Client: My target is CopZ, a copper chaperone from Cyanobacteriota. Where does the antibody Fv sit on it?

Target: MHISTLEIEGMMCSGCGEIIERAAKKIPGIEKCTVEFSKSQATVVYDPQLVTMETVQRALAGAGYSTQVVENSSVA

Starting Fv: VH: EVQLVESGGGLVQPGGSLRLSCAASGFTVSTYSMHWVRQAPGKGLEWVAYIYPLVDLTYYADSVKGRFTISADTSKNTAYLQMNSLRAEDTAVYYCARLSLAPNSGSLALDYWGQGTLVTVSS VL: DIQMTQSPSSLSASVGDRVTITCRASQSISNQLAWYQQKPGKAPKLLIYSASNLASGVPSRFSGSRSGTDFTLTISSLQPEDFATYYCQQLLRKPLTFGQGTKVEIK

In silico complex, binder last:
Amino acid sequence: MHISTLEIEGMMCSGCGEIIERAAKKIPGIEKCTVEFSKSQATVVYDPQLVTMETVQRALAGAGYSTQVVENSSVA
Amino acid sequence: EVQLVESGGGLVQPGGSLRLSCAASGFTVSTYSMHWVRQAPGKGLEWVAYIYPLVDLTYYADSVKGRFTISADTSKNTAYLQMNSLRAEDTAVYYCARLSLAPNSGSLALDYWGQGTLVTVSS
Amino acid sequence: DIQMTQSPSSLSASVGDRVTITCRASQSISNQLAWYQQKPGKAPKLLIYSASNLASGVPSRFSGSRSGTDFTLTISSLQPEDFATYYCQQLLRKPLTFGQGTKVEIK
Repeated sequence: MHISTLEIEGMMCSGCGEIIERAAKKIPGIEKCTVEFSKSQATVVYDPQLVTMETVQRALAGAGYSTQVVENSSVA
Repeated sequence: EVQLVESGGGLVQPGGSLRLSCAASGFTVSTYSMHWVRQAPGKGLEWVAYIYPLVDLTYYADSVKGRFTISADTSKNTAYLQMNSLRAEDTAVYYCARLSLAPNSGSLALDYWGQGTLVTVSS
Repeated sequence: DIQMTQSPSSLSASVGDRVTITCRASQSISNQLAWYQQKPGKAPKLLIYSASNLASGVPSRFSGSRSGTDFTLTISSLQPEDFATYYCQQLLRKPLTFGQGTKVEIK
């Protein structure tokens, strides 16, 4: 499993976090997506053999949220 | 090649209804955000609504909320705009457009547009 | 809602002129701004995304820049095919509002 942190633009309310979490969870290979509204960030736990962060970012872009990957780590 | 073709425009009386279609080819509507933008004669562009089928997400401009419904039929690769309770101020060319999907760069824009379909609301 | 104020609303220019069009956002929109060109009877066409990036196939005489909430579209040497109406659009926050447009006419 890999863990990536996304910085998210356009987060204006707590409802934005629910939309972002829902969009990420529709993607096969995503184990967990947690939005921290106060930091405008999301933490994504995923299987790198099933999904790339590019795929996650494209799903969020479709909902109107541009993102940047700001931290990555692998978890054995 | 990406193409969007609007249809369903016409002349309608105030209070009437029309359904616009946006047939897409060269990409899969289910994975893109599809937008409607209108332009009244001699006026600027006004964003109307969008649908993102991946998560059943819709948004509407306040001027049309409660009267217009956006939907998509992914099996036909087509988006729709159901317009009810039409008013004279809804008279416009209606364009459908696709939101670009750019990774990690904030590259959001309406990158492909249809030719537009004219809706005239007049008694 | 975020308001986008374009200026000027129209201008007259000659082929070869440098043209500058400004769009001001009512609040910060980061770089989430696009520019579109629209010719009479045609759909809008994407020119610039993310404030300064040229869309595919757009001539290098077009450029975009940002200073705070002020965004500028520049045409370095106006060509006959550039006489059109130009719109900015913010894409940070719904509703995804457009500027009112700038019509560029032949002098």

Consultant: It covers two helices and nearby loops. Heavy-chain CDR-H2 lies over I19, R22, A23 and K26, several CDRs surround the small residues from A59 to G64, and the light chain meets E9, M12 and S66. Binder residues carry H: or L:, target residues have no prefix, and numbering is sequential along each chain. All structures and effects here are computed, not measured.

Client: What does H:Y52W do in CDR-H2?

Consultant: The tyrosine hydrogen-bonds to the A59 backbone and rests against A59, G62 and A63. Predicted affinity decreases. Tryptophan adds A23 and L60 but loses the bond, and H:L57 loses A63. Extra bulk apparently cannot replace the hydroxyl.

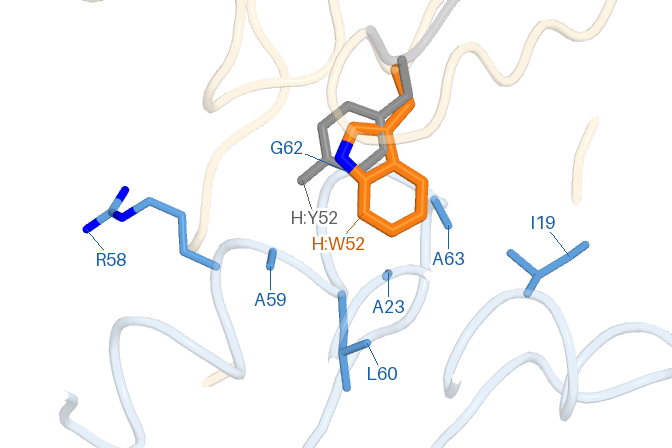
H:Y52W near A59, G62 and A63, with the old side chain gray, the new one orange and target residues blue. Only one of the repeated predictions is pictured each time, with dashes for its possible hydrogen bonds; the text counts only contacts that most of the models share.

Client: And H:Y52W+H:L57A+H:N104S?

Consultant: Besides the tyrosine, this replaces H:L57, which touches I19 and A63, and H:N104, which grazes Q68. The variant ranks lower. Its placement is too uncertain to read contacts, though weakening two CDR-H2 supports is a plausible cause.

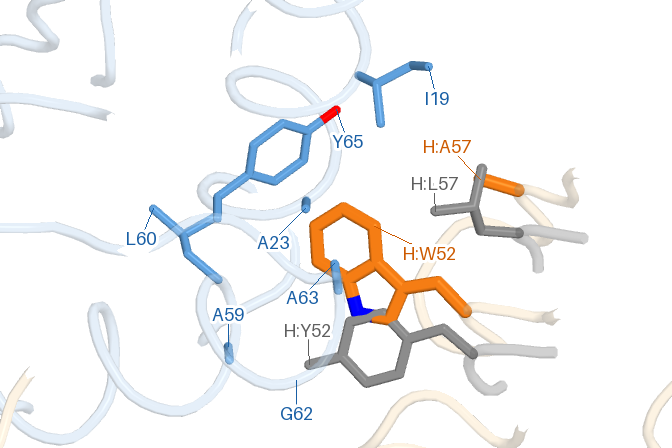
H:Y52W and H:L57A near I19, A59 and A63.

Client: What about H:Y59L+H:L108V+L:Q32H?

Consultant: H:Y59 has no lasting contact, H:L108 lies against A61 and G64, and L:Q32 hydrogen-bonds to E9 and S66. Predicted binding is reduced. Valine falls short of the target, and histidine keeps only E9. The Fv shifts, losing the backbone bonds to G62 and A59, and no single mutation can be blamed.

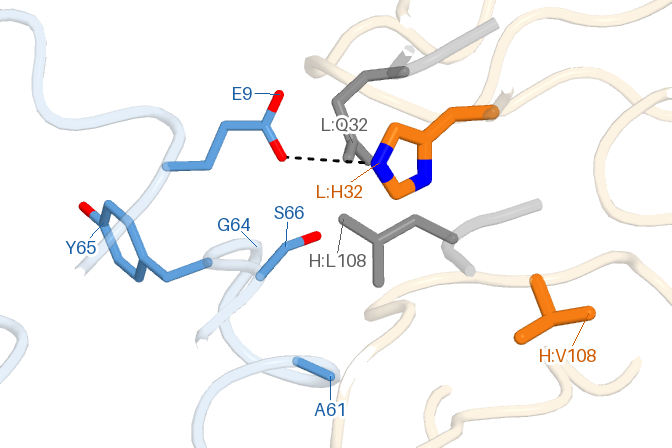
L:Q32H and H:L108V near E9, A61, G64 and S66.

Client: How does H:V55I fare?

Consultant: This CDR-H2 valine touches R22 and A23. Predicted affinity increases, and the variant becomes the parent sequence. Isoleucine also reaches K26, and its backbone hydrogen-bonds to R22. The extra carbon probably fits better between alanine and the aliphatic stems of those basic residues.

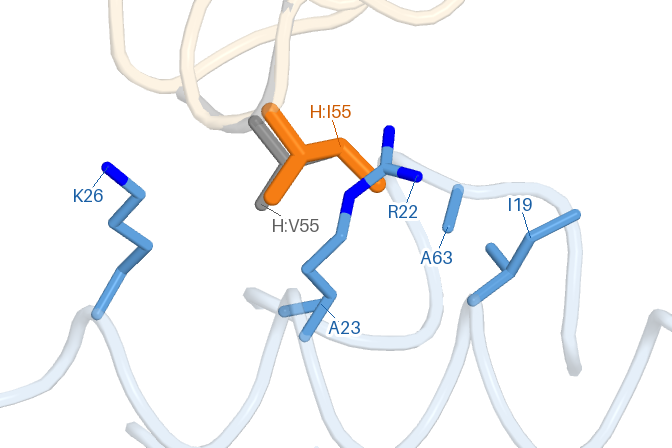
H:V55I beside R22, A23 and K26.

Client: And H:L57V, in the same loop?

Consultant: Leucine covers I19 and A63. With valine, the design ranks lower. It only brushes R22, and the bonds from H:I55 to R22 and L:K94 to A63 disappear. This hydrophobic patch seems to need leucine's reach.

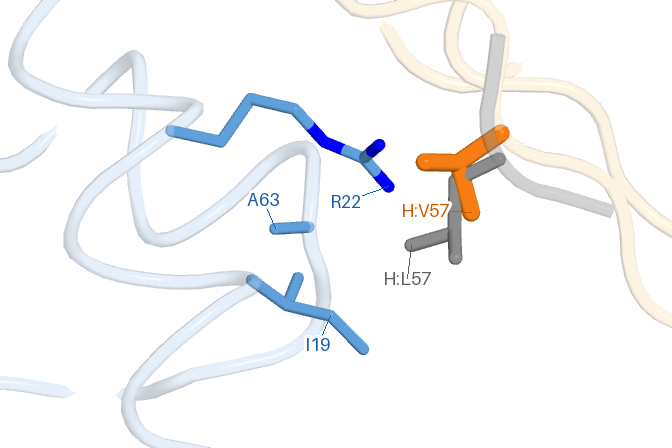
H:L57V near I19, R22 and A63.

Client: What happens with H:S105V in CDR-H3?

Consultant: The serine skims Q57 and T67. Predicted binding is essentially unchanged, so the parent sequence stays. Valine settles against E54 and Q57, but covering those polar side chains may gain little.

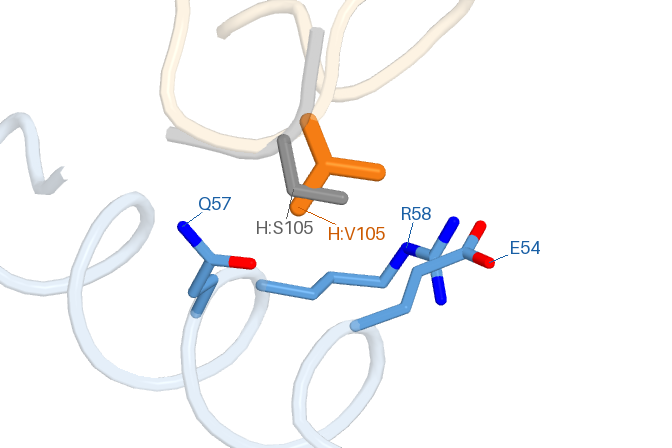
H:S105V near E54, Q57 and R58.

Client: What about H:Y52T?

Consultant: This replaces the ring that spans A59, G62 and A63 and bonds to the A59 backbone. Predicted affinity decreases. Threonine keeps A59 and G62 but is probably too short for the bond. CDR-H1 gains T55 and R58, while H:L54 loses K26.

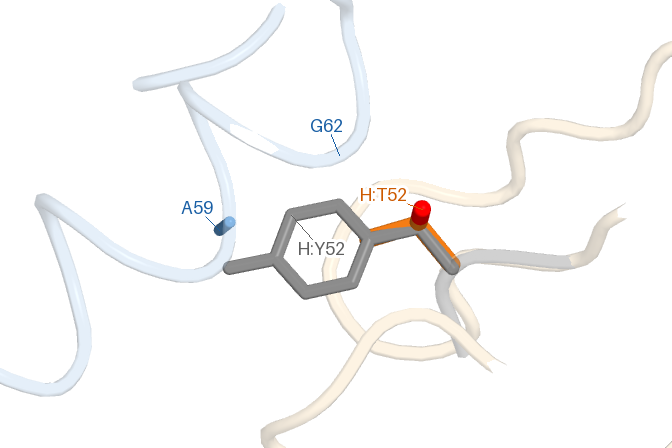
H:Y52T near A59 and G62, with the old binder laid onto the new pose.

Client: And H:S33Y+H:Y52F+H:L99F?

Consultant: H:S33 touches G62 and bonds to its backbone, H:Y52 bonds to A59, and H:L99 grazes A61. The combination ranks lower. H:Y33 takes over the A59 bond, H:F52 touches only A59, and H:F99 meets A61 and G62. The Fv moves, loosening CDR-H2 from R22 and K26, perhaps because the rings crowd this shallow surface.

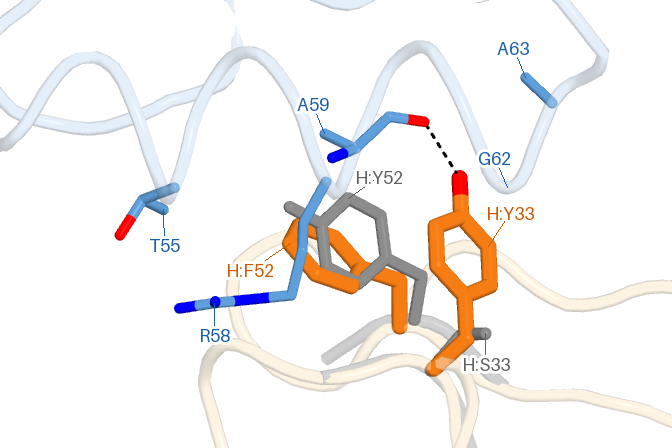
H:Y52F and H:S33Y near A59, G62 and A63, with the old binder laid onto the new pose.

Client: Does H:T31I in CDR-H1 matter?

Consultant: The threonine has no persistent target contact. The variant ranks about level and is not kept. Isoleucine stays clear of the target too, which likely explains that.

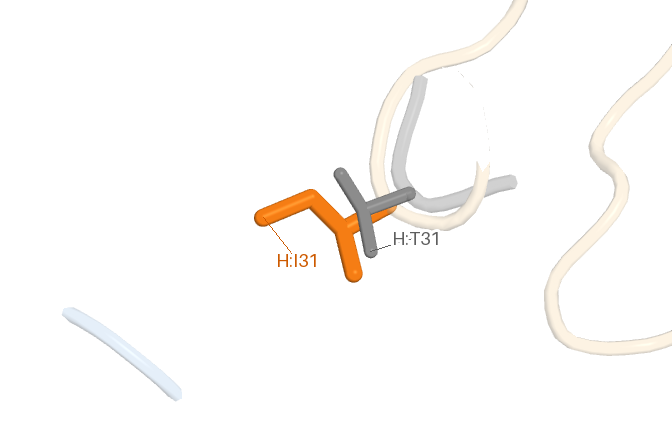
H:T31I, with no target residue close enough to draw.

Client: What about H:L99D in CDR-H3?

Consultant: Leucine makes only glancing contact with A61. Predicted affinity decreases sharply. Aspartate grazes A61 too, and L:K94 loses its A63 bond. The contacts hardly explain so large a drop; a partly buried charge, or disturbed loop support, might.

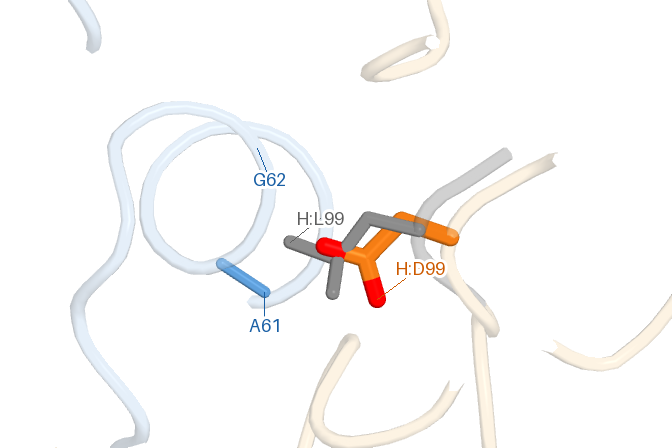
H:L99D near A61 and G62.

Client: And H:Y50L+H:Y52H+H:G106V?

Consultant: All are hydrogen-bonding positions: H:Y50 to the A63 backbone, H:Y52 to the A59 backbone, and H:G106 through its own backbone to S66. Predicted binding is greatly reduced. No reliable arrangement emerges. Losing both hydroxyls and stiffening CDR-H3 could each contribute.

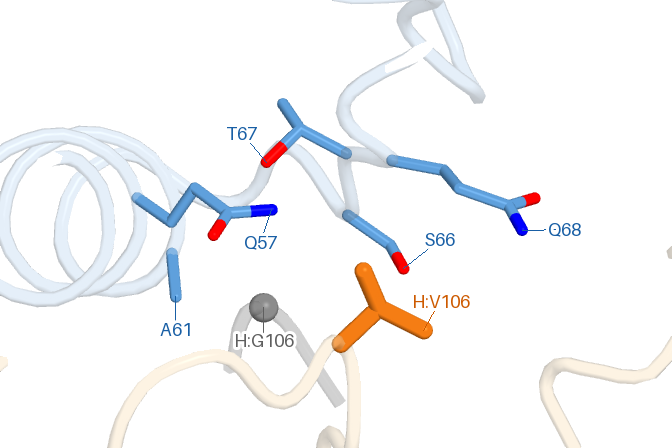
H:G106V near A61, S66 and T67, with the variant laid onto the earlier design's pose.

Client: How about H:L101Y in CDR-H3?

Consultant: Leucine sits against R58 and A61. Predicted affinity stays about the same, and the parent sequence stands. Tyrosine keeps A61 and trades R58 for contact and a hydrogen bond with Q57, apparently an even exchange.

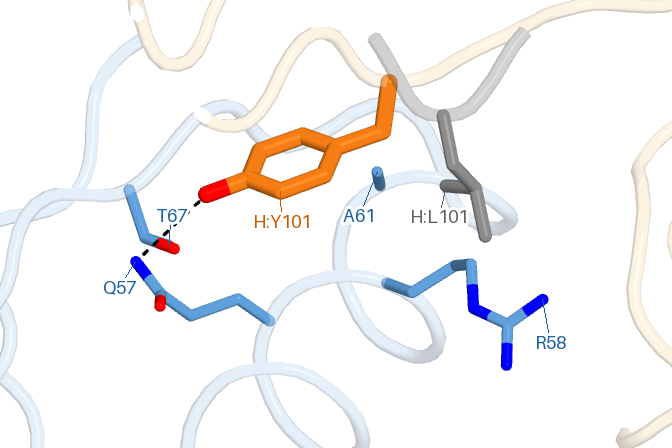
H:L101Y among Q57, R58, A61 and T67.

Client: What does L:L92K do in CDR-L3?

Consultant: The leucine lies along E9 and G10. This variant ranks lower. Lysine forms a salt bridge with E9, and the heavy chain gains bonds to R58 and T67, but the leucine's packing and the L:S30 bond to E9 are lost. An exposed ion pair may not repay that.

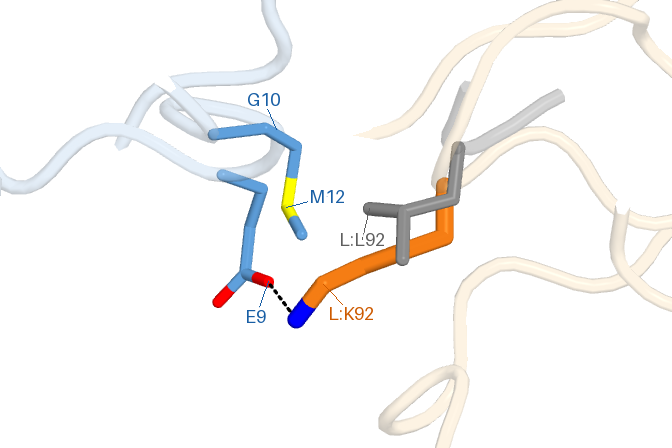
L:L92K beside E9, G10 and M12.

Client: And H:L54F in CDR-H2?

Consultant: Leucine touches only K26. Predicted binding is improved, making this the parent sequence, with H:V55I retained. Phenylalanine spreads across A23, K26 and I27, and its backbone bonds to K26. The ring probably covers hydrophobic surface that leucine leaves open.

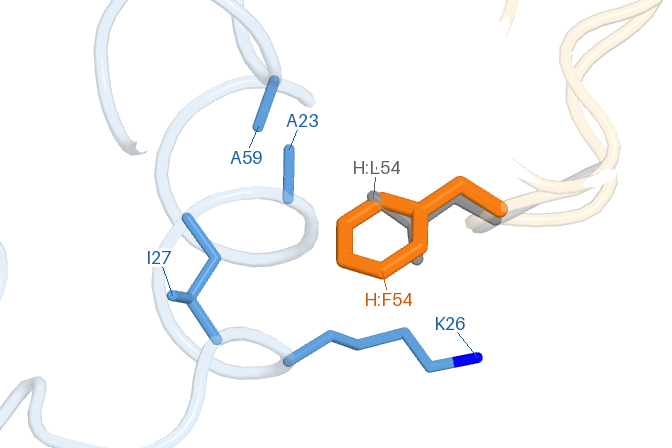
H:L54F near A23, K26 and I27.

Client: What about H:S33T in CDR-H1?

Consultant: Serine nestles against G62 and bonds to its backbone. Predicted affinity decreases. Threonine keeps the bond but not the close fit, while H:Y50 loses its A63 bond and H:L108 loses S66. Even one added methyl may crowd this spot.

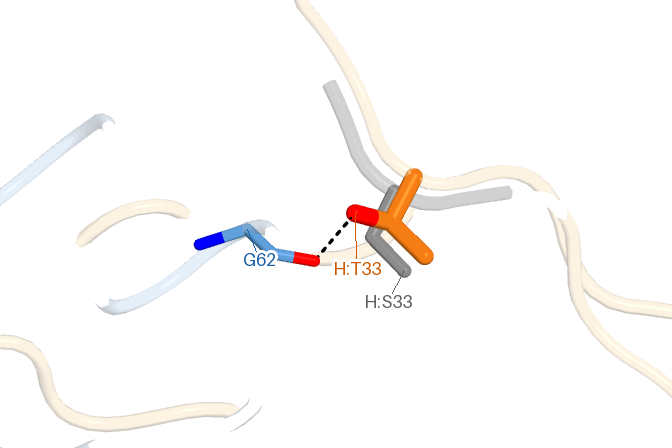
H:S33T beside G62.

Client: How does H:L101Y+H:P103I+H:S107T do?

Consultant: In CDR-H3, H:L101 touches R58 and A61, H:P103 has no regular contact, and H:S107 brushes S66. The variant ranks higher and becomes the parent sequence. Tyrosine now spans Q57, R58, A61 and S66 and bonds to the T67 backbone. Isoleucine meets E54 and Q57, threonine still just brushes S66, and H:L108 loses S66. Since H:L101Y alone is neutral, removing proline may let the loop reseat it, but no variant isolates that.

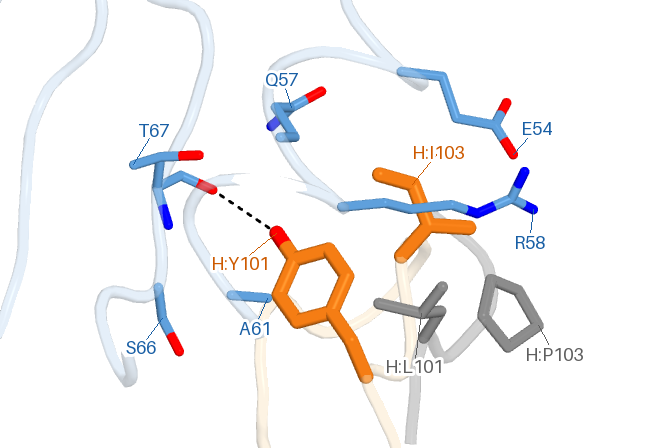
H:L101Y and H:P103I near E54, Q57, R58, A61, S66 and T67.

Client: And H:T107R?

Consultant: The threonine has slight contact with S66. Predicted binding is reduced. Arginine only skims E9 and S66, forming no salt bridge, and H:Y101 loses S66. Its bulk may unsettle the loop.

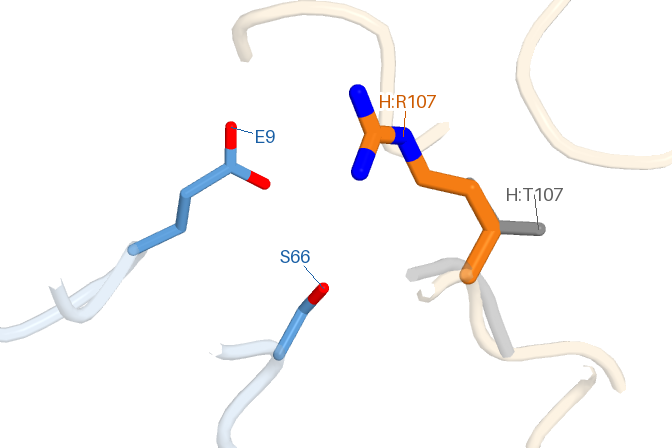
H:T107R near E9 and S66.

Client: Which design is best overall?

Consultant: The one carrying H:L54F+H:V55I+H:L101Y+H:P103I+H:S107T. It ranks far higher than the start, with a confidently predicted interface.

Its sequence: VH: EVQLVESGGGLVQPGGSLRLSCAASGFTVSTYSMHWVRQAPGKGLEWVAYIYPFIDLTYYADSVKGRFTISADTSKNTAYLQMNSLRAEDTAVYYCARLSYAINSGTLALDYWGQGTLVTVSS VL: DIQMTQSPSSLSASVGDRVTITCRASQSISNQLAWYQQKPGKAPKLLIYSASNLASGVPSRFSGSRSGTDFTLTISSLQPEDFATYYCQQLLRKPLTFGQGTKVEIK

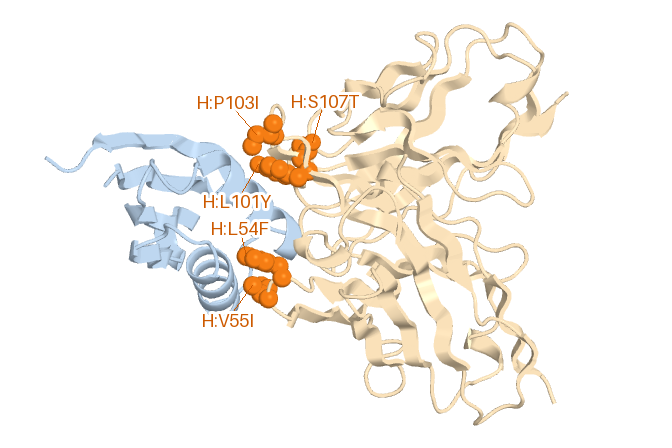
The final complex, with the target pale blue, the binder pale orange and side chains that differ from the start as orange spheres.

Client: So what does this target want?

Consultant: The predictions favor a close fit around A59 to G64, where small side chains leave the backbone accessible. That means tyrosines at H:50 and H:52 bonding to A63 and A59, a small serine at H:33 against G62, and L:K94 bonding to A63.

On the helix from I19 to I27, they favor hydrophobic side chains with enough reach: H:F54, H:I55 and H:L57. In CDR-H3, they favor H:Y101, H:I103 and H:T107 as a set, with H:G106 and H:L108 retained. Around E9, neutral hydrogen bonding from L:S30 and L:Q32 works alongside L:L92.

They disfavor replacing H:Y52, shortening H:L57, enlarging H:S33, placing positive charges at L:92 or H:107, and especially aspartate at H:99. New contacts alone do not ensure higher predicted affinity, particularly when they displace existing hydrogen bonds.